# Swap by swap: a minibinder against citrate lyase holo-[acyl-carrier protein] synthase

The target was citrate lyase holo-[acyl-carrier protein] synthase from Eubacteriales.

Target sequence: MLLGQEVSLEQMLDCREQRAAIQARYQSKHHLPVLSFCLNIPGPIKTSPEIQRLFFDGQKEIAAVLQSTDCIILEETEIHKPTGDEWILCIRQDAELLKEQTSAIEERHPLGRLFDIDIIGTDGQKLSRGSARKCLICGADVWECARARKHTVEKMQQKIGQMLTQYFAR

Starting binder: MRFIPLRELYKLLKKKGEKDEENKEALEVFKYLMAIGPSDEEINELIEVFFKENGEMDKLEEIYEDAQ

The predicted pose of the binder on its target:
């Protein structure tokens, strides 16, 4: 069971707008790519002690990639609110290389499906993964499950709770 | 990709749902999509598909314009 504060739809709209505003400010100021990291958590509880520990593990993966590829961080912001944990970086590095390396993190990490690592290029456009991600419950493309509303939010929350418990017991 | 103005879309769907029982389903679909926690890219794709399949792309364009 996930333990944390419930957030409203309007609070989530606010956080998406805040994230976009920071991304735009970094682009306007530095004219360099932006890396934006958060977790995709179904349901009204977007952070908790366990979720935040996973977020920190994701940050370690990202930091290792940035260090190994000689990236320079120009500016960064961390947000830790009931709407979730976020890390937004402005980085002197090729945007396509950043996308390739961070997509690899999402693919190899045991809970990488919960990671959401976006790269915004110097033209202000997000670089695409190129394909839909898979549903956590059934393995179908996520948009097929979402269109049909195939799984309840409660069942998705239960699955994530199991994944977190298993991950941290390792 | 152009960011869908989700707040303006929510306001529109909420207003229509209060007036018309048929439009309550669209609001519930939107709430579900937001609740499953998609990335910005995923929510954009789902919303555009929904409007396209219902023949309402002109309404989506109006929402973009109103958000300006």
């Amino acid at each position: 069971m996930l333990l944390g504060q419930e957030v409203s739809l309007e609070q989530m709209l606010d956080c998406r707008e805040q994230r976009a505003a920071i991304q735009a400010r970094y682009q306007s100021k530095h004219h360099l790519p932006v890396l934006s990291f958060c977790l995709n958590i179904p349901g009204p509880i977007k952070t908790s002690p366990e979720i935040q520990r996973l977020f920190f593990d994701g940050q370690k993966e990202i930091a290792a990639v940035l260090q190994s590829t000689d990236c320079i961080i120009l500016e960064e912001t961390e947000i830790h609110k009931p709407t979730g944990d976020e890390w937004i970086l402005c980085i002197r590095q090729d945007a396509e290389l950043l996308k390739e390396q961070t997509s690899a993190i999402e693919e190899r990490h045991p809970l990488g499906r919960l990671f959401d690592i976006d790269i915004i290029g110097t033209d202000g456009q997000k670089l695409s993964r190129g394909s839909a991600r898979k549903c956590l419950i059934c393995g179908a493309d996520v948009w097929e499950c979402a269109r049909a509303r195939k799984h309840t939010v409660e069942k998705m929350q239960q699955k994530i709770g199991q994944m977190l418990t298993q991950y941290f017991a390792r | 990709m152009r960011f869908i103005p989700l707040r303006e879309l929510y306001k529109l769907l909420k207003k229509k749902g209060e007036k018309d029982e048929e439009n309550k389903e669209a609001l519930e679909v939107f709430k579900y999509l937001m609740a499953i926690g998609p990335s910005d890219e995923e929510i954009n794709e789902l919303i555009e598909v929904f409007f396209k399949e219902n023949g309402e792309m002109d309404k989506l364009e109006e929402i973009y314009e109103d958000a300006q």

All structures and binding effects described here were predicted by computation, and none is an experimental finding.

## Variant 1

Swapping the binder's arginine 7 to isoleucine, lysine 31 to methionine and alanine 35 to valine gave a large loss in predicted affinity. Arg7, in helix 1, had formed salt bridges with target Asp14 and Glu17. In helix 2, Lys31 had grazed target Leu9, and Ala35 had shared a backbone hydrogen bond with target Gly43. The variant could not be placed reliably on the target, so its contacts offered no explanation. The starting design remained the running best.

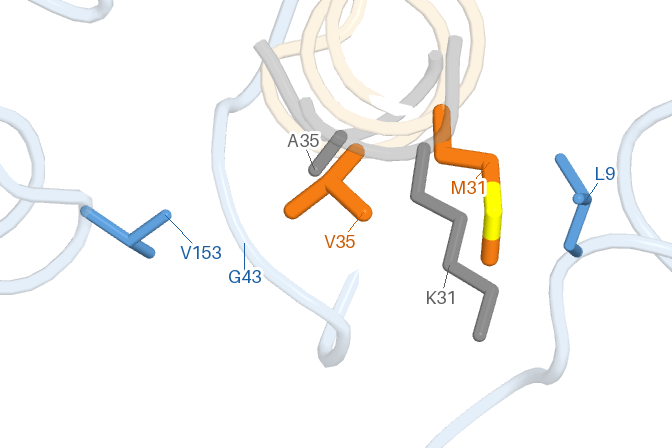
Alanine 35 to valine and lysine 31 to methionine, with old side chains gray, new ones orange, and target Leu9, Gly43 and Val153 blue. These views use one predicted model apiece and draw its polar contacts as dashes; only those that persist from model to model count as bonds in the text.

## Variant 2

When leucine 33 to phenylalanine was introduced, the modelled complex was tighter. Leu33, in helix 2, had only brushed target Ala146, whereas the larger ring lay against target Arg147. Aromatic rings pack well on arginine side chains, which may explain the gain. This variant became the running best.

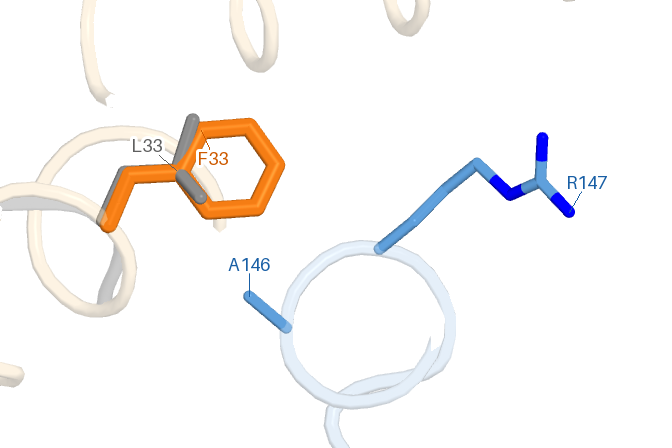
Leucine 33 to phenylalanine, beside target Ala146 and Arg147.

## Variant 3

With arginine 7 to leucine, tyrosine 10 to phenylalanine and tyrosine 32 to histidine, the binder was predicted to grip the target far worse. Leu7 traded the salt bridges for packing on target Glu10 and Leu13, while Phe10 kept the tyrosine's partners. Tyr32 had touched target Ala146, Arg149 and Val153 and hydrogen-bonded to the backbone of target His151; the shorter histidine retained only Arg149. Positions 7 and 32 were thus the likelier causes, though their effects were not separated.

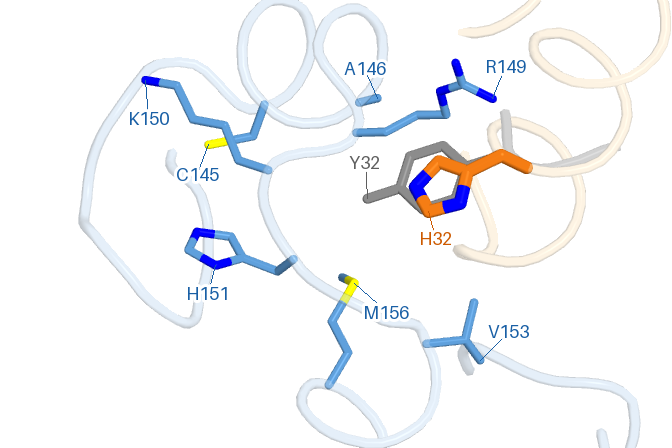
Tyrosine 32 to histidine, among target Ala146, Arg149, His151 and Val153.

## Variant 4

Swapping phenylalanine 33 to tryptophan left predicted affinity about level. Trp33 gave up target Arg147 to rest on target Ala146 and hydrogen-bond to its backbone, something an indole can do and a phenyl ring cannot. The exchange appeared even, and Phe33 stayed.

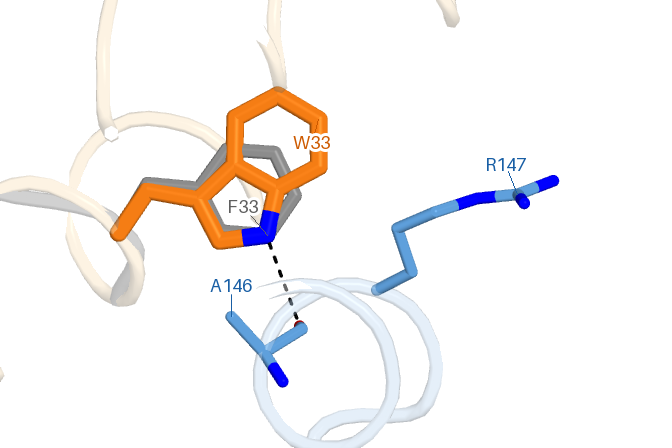
Phenylalanine 33 to tryptophan, beside target Ala146 and Arg147.

## Variant 5

When tyrosine 32 to tryptophan, alanine 35 to tyrosine and aspartate 40 to glutamate were introduced, the modelled complex was weaker. Trp32 lacked the hydrogen bond to target His151, and Glu40 lost the aspartate's salt bridges with target Arg16 and Lys126. Tyr35 added contacts, including target Val7 and Pro44, but the binder shifted position, perhaps to accommodate the bulkier rings.

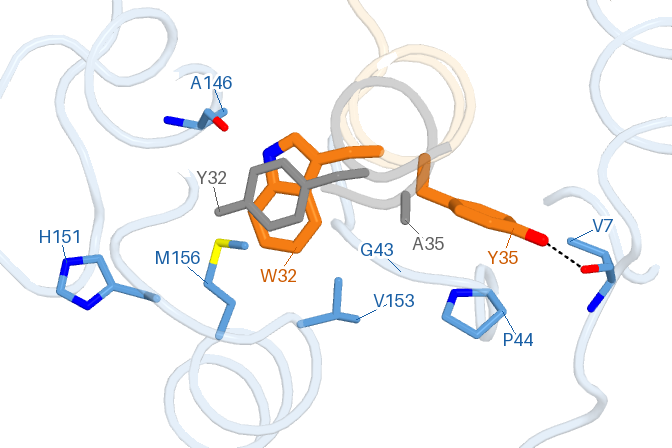
Tyrosine 32 to tryptophan and alanine 35 to tyrosine, with target Val7, Gly43, Pro44 and His151.

## Variant 6

With proline 38 to leucine, aspartate 40 to glutamate and glutamate 48 to tyrosine, the binder was predicted to grip the target far better. Leu38, in the loop between helices 2 and 3, kept the backbone hydrogen bond to target Arg16 and added nonpolar packing against target Ala146. Glu40 gave up the salt bridges with target Arg16 and Lys126, but also escaped the like charge of target Asp118. Tyr48, in helix 3, made no lasting contact.

Better packing and less repulsion were both plausible causes, and this variant alone could not distinguish them. All three swaps were carried into the new running best.

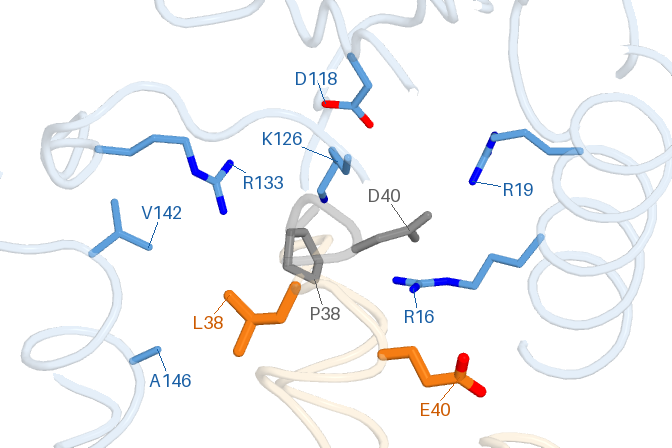
Proline 38 to leucine and aspartate 40 to glutamate, with target Arg16, Asp118, Lys126 and Ala146.

## Variant 7

Swapping arginine 7 to leucine on its own lowered predicted affinity. Leucine preserved the packing against target Leu13 but could not pair with target Asp14 and Glu17. This acidic patch seemed to need a positive partner, which would also fit the losses in variants 1 and 3.

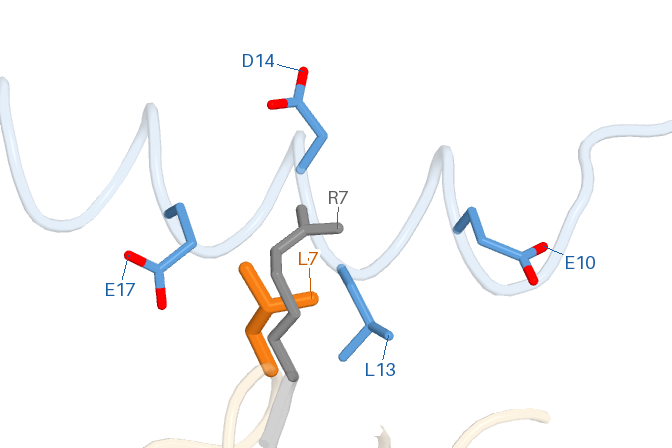
Arginine 7 to leucine, facing target Glu10, Leu13, Asp14 and Glu17.

## Variant 8

When phenylalanine 33 to valine was introduced, the modelled complex was about as tight as before. Phe33 had by now settled against target Ala146, which valine scarcely reached, but binder Tyr32 picked up that contact. The ring that helped in variant 2 appeared dispensable in this newer background.

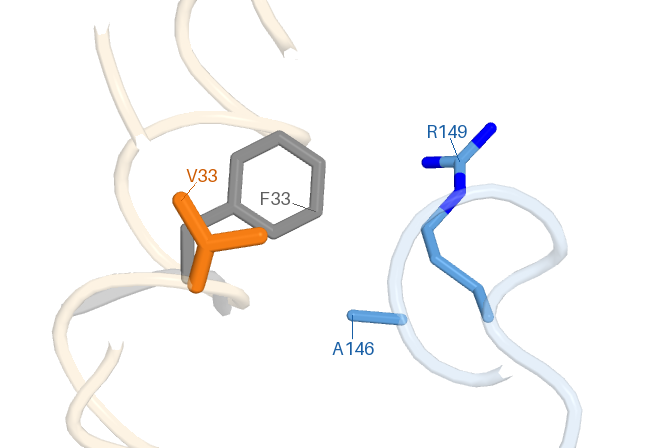
Phenylalanine 33 to valine, near target Ala146 and Arg149.

## Variant 9

With phenylalanine 33 to leucine, glycine 37 to glutamate and glutamate 40 to aspartate, the binder's predicted grip was about the same. Leu33 still met target Ala146, Glu37 formed a salt bridge with target Lys46, and Asp40 paired again with target Arg16. Binder Leu38 lost touch with target Ala146. The added charge pairs brought no net benefit, possibly because charged groups must shed water to meet.

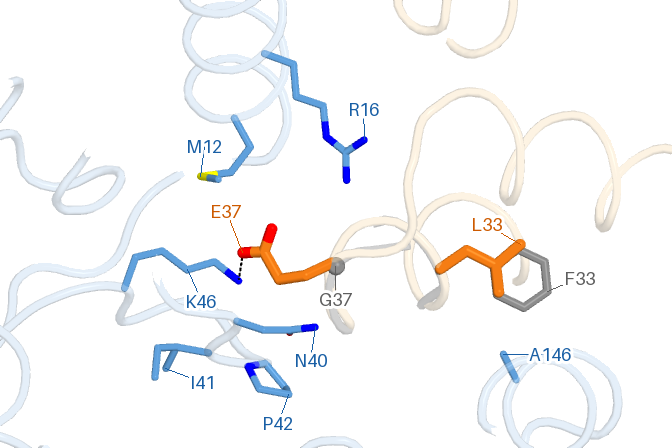
Glycine 37 to glutamate and phenylalanine 33 to leucine, with target Asn40, Lys46 and Ala146.

## Variant 10

Swapping valine 29 to tyrosine made little difference to predicted affinity. Either side chain leaned from helix 2 onto target Arg149, and the larger one found no new partner. Binder Leu38 again lost its contact with target Ala146.

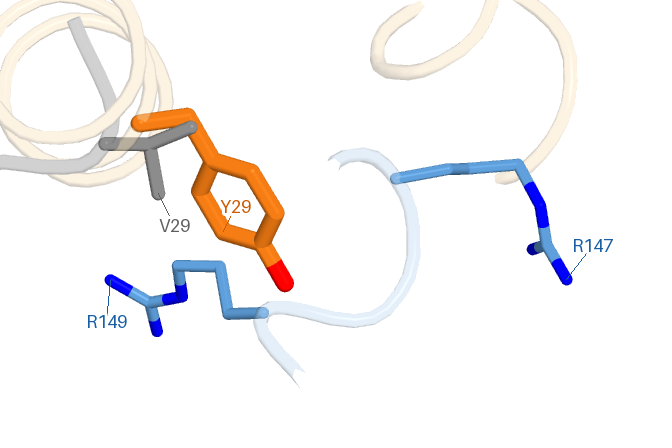
Valine 29 to tyrosine, near target Arg147 and Arg149.

## Variant 11

When glutamate 53 to aspartate was introduced, the modelled complex was essentially no tighter or weaker. The shorter acid still reached from helix 3 to form the salt bridge with target Arg147. Packing between binder Leu38 and target Ala146 disappeared here too, without evident cost.

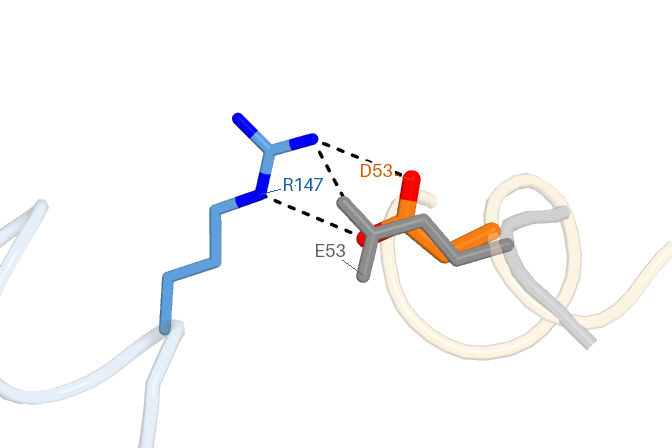
Glutamate 53 to aspartate, opposite target Arg147.

## Variant 12

With glutamate 53 to glutamine, the binder was expected to hold the target about equally well. The neutral amide replaced the salt bridge to target Arg147 with a hydrogen bond, suggesting that this position did not need a charge.

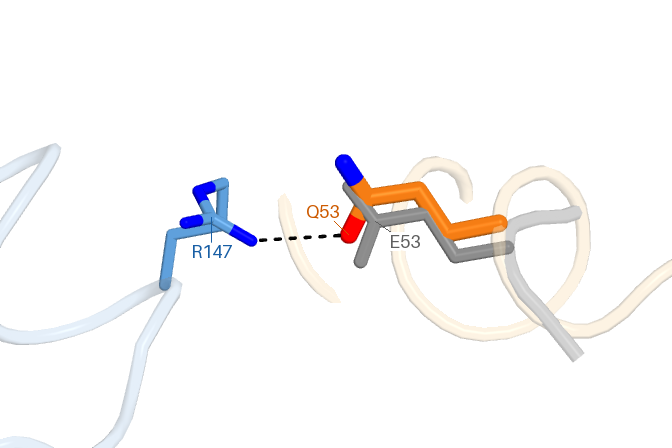
Glutamate 53 to glutamine, opposite target Arg147.

## Variant 13

Swapping leucine 6 to isoleucine, alanine 35 to serine and leucine 46 to isoleucine reduced predicted affinity. Each position kept its partners, while Ile6 added target Leu13 and Ser35 added a hydrogen bond to the backbone of target Gly43, so the local contacts did not explain the loss. Elsewhere, binder Val29, Lys31 and Leu38 lost packing, hinting that these modest changes in shape disturbed the wider fit.

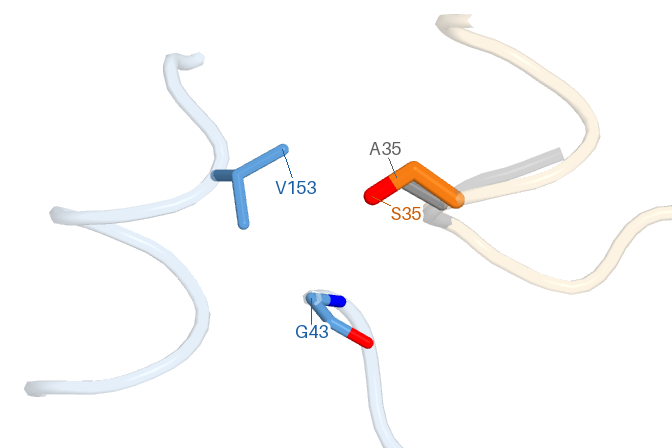
Alanine 35 to serine, with target Gly43 and Val153.

## Variant 14

When leucine 46 to glutamate was introduced, the complex kept roughly the same predicted strength. Leu46, in helix 3, had lain against target Trp143 and Arg147. Glu46 left the tryptophan and formed a salt bridge with the arginine, while binder Glu53 lost its own. In effect, the arginine seemed to exchange acidic partners.

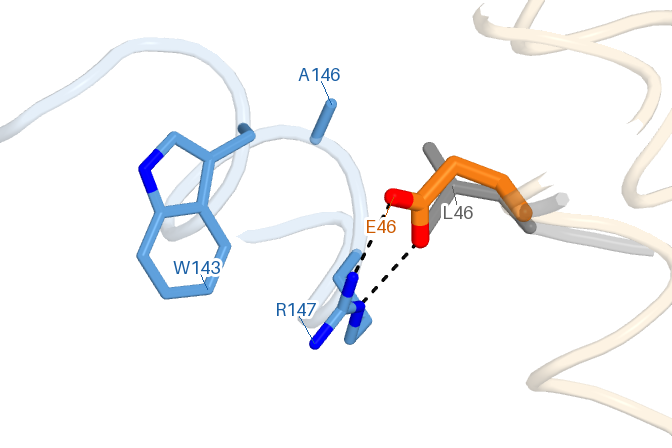
Leucine 46 to glutamate, beside target Trp143, Ala146 and Arg147.

## Variant 15

With leucine 38 to alanine, the binder was predicted to grip the target worse. Alanine kept the backbone hydrogen bond to target Arg16 but did not reach target Ala146. This single swap supported a role for leucine in the gain of variant 6. However, variants 9 to 11 had lost the same contact harmlessly, so leucine's overall bulk or its influence on the loop may have mattered more.

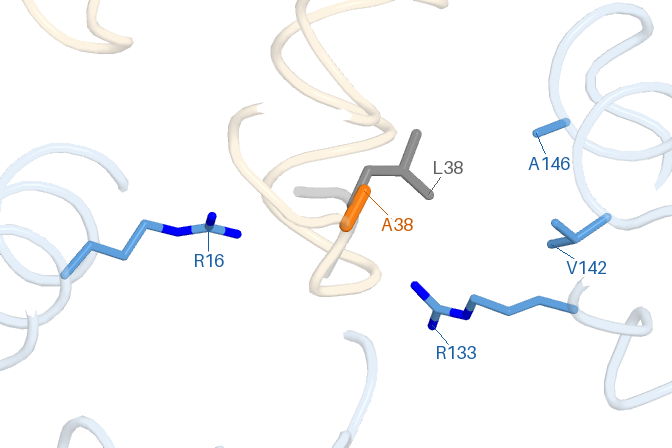
Leucine 38 to alanine, among target Arg16, Arg133, Val142 and Ala146.

## Variant 16

Swapping tyrosine 10 to phenylalanine, methionine 34 to tryptophan and glutamate 42 to aspartate caused a large drop in predicted affinity. Flexible Met34 had nestled among target Leu9, Met12, Leu13 and Arg16, whereas the rigid tryptophan met only Leu9 and Met12. Phe10 lost target Glu10 and Leu13, and the shorter Asp42 lost the salt bridge with target Arg133, touching target Trp143 instead. The backbone hydrogen bond from binder Leu38 to target Arg16 also vanished. Any of the swaps could have contributed.

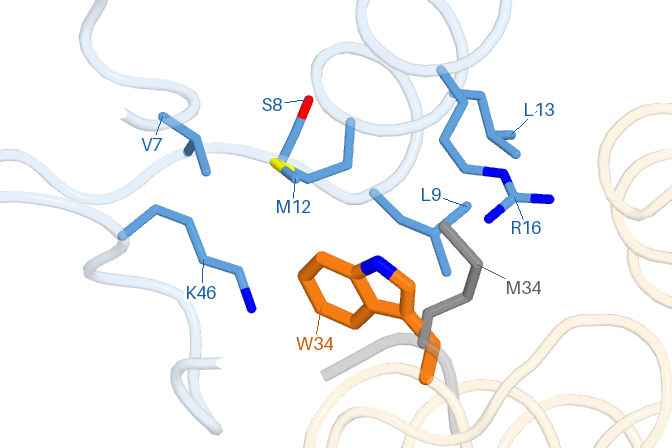
Methionine 34 to tryptophan, among target Leu9, Met12, Leu13 and Arg16.

## Variant 17

When lysine 11 to leucine, phenylalanine 33 to leucine and lysine 52 to glutamate were introduced, the modelled complex was about equally tight. Positions 11 and 52 had no persistent target contact before or after, and Leu33 covered target Ala146 as the ring had.

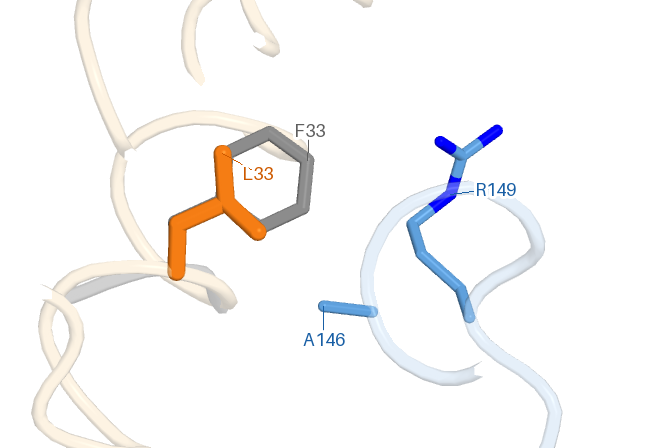
Phenylalanine 33 to leucine, near target Ala146 and Arg149.

## Variant 18

With isoleucine 4 to valine, the binder's predicted grip hardly changed. Neither side chain, in the loop before helix 1, engaged the target steadily, so trimming a carbon probably had little to disturb.

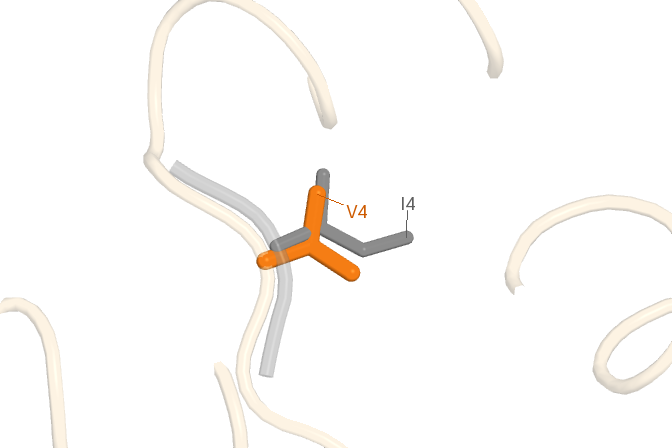
Isoleucine 4 to valine, with no target residue close enough to draw.

## Variant 19

Swapping leucine 6 to arginine, isoleucine 36 to methionine and glutamate 45 to leucine brought a loss in predicted affinity. Leu6 had rested on target Arg16, and Arg6 now put a like charge beside it. Met36 kept target Met156 but exchanged target Ala146 for Pro42, while Leu45 replaced a hydrogen bond to target Trp143 with packing. Binder Met34 and Leu38 also lost their hold on target Arg16, making repulsion there a plausible but unproven cause.

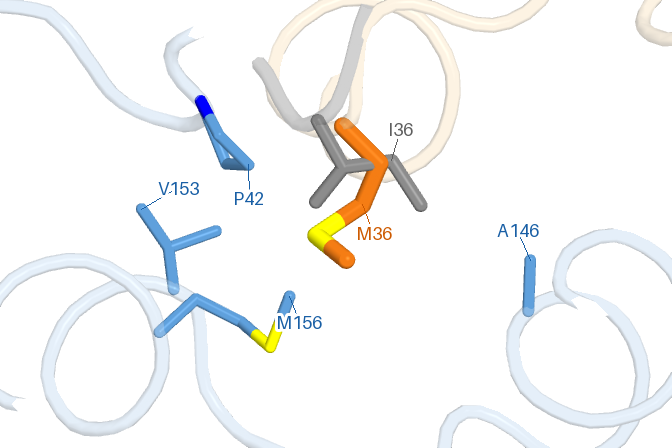
Isoleucine 36 to methionine, among target Pro42, Ala146, Val153 and Met156.

## The final design

Variant 6 was the best overall, with far better predicted binding than the start. It carried leucine 33 to phenylalanine, proline 38 to leucine, aspartate 40 to glutamate and glutamate 48 to tyrosine.

Final binder: MRFIPLRELYKLLKKKGEKDEENKEALEVFKYFMAIGLSEEEINELIYVFFKENGEMDKLEEIYEDAQ

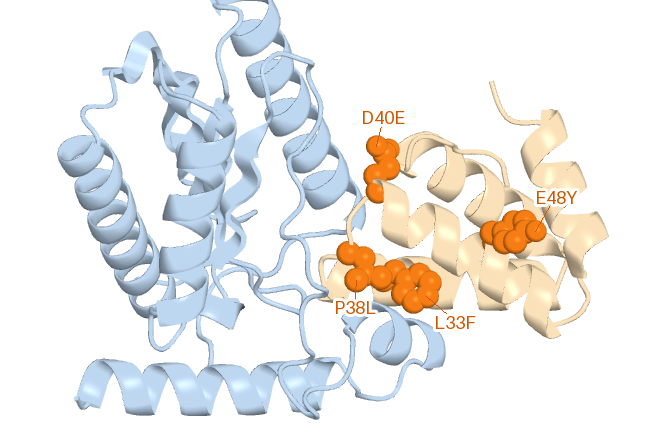
The final complex, with the target pale blue, the binder pale orange and the side chains that differ from the start as orange spheres.

## What this target wants from a binder

The predictions most clearly favored arginine at binder position 7, facing target Asp14 and Glu17, and a substantial nonpolar side chain, leucine, at loop position 38. Single swaps supported each preference.

On the less direct evidence of combined swaps, they favored keeping flexible Met34 and aromatic Tyr10 against the nonpolar patch around target Leu9 and Leu13. They likewise favored Tyr32 reaching the backbone of target His151, small Ala35 beside target Gly43, and acidic Glu42 opposite target Arg133.

Other binder positions allowed more freedom. Phenylalanine at 33 helped early, but smaller nonpolar residues later served equally well. Positions 29, 46 and 53 tolerated the single swaps tried, as did the non-contacting position 4.

The predictions argued against removing the charge at position 7 or shrinking position 38 and, more tentatively, against adding bulk at 34 or 35 or placing a positive charge beside target Arg16. Extra salt bridges or hydrogen bonds were no guarantee of better predicted binding.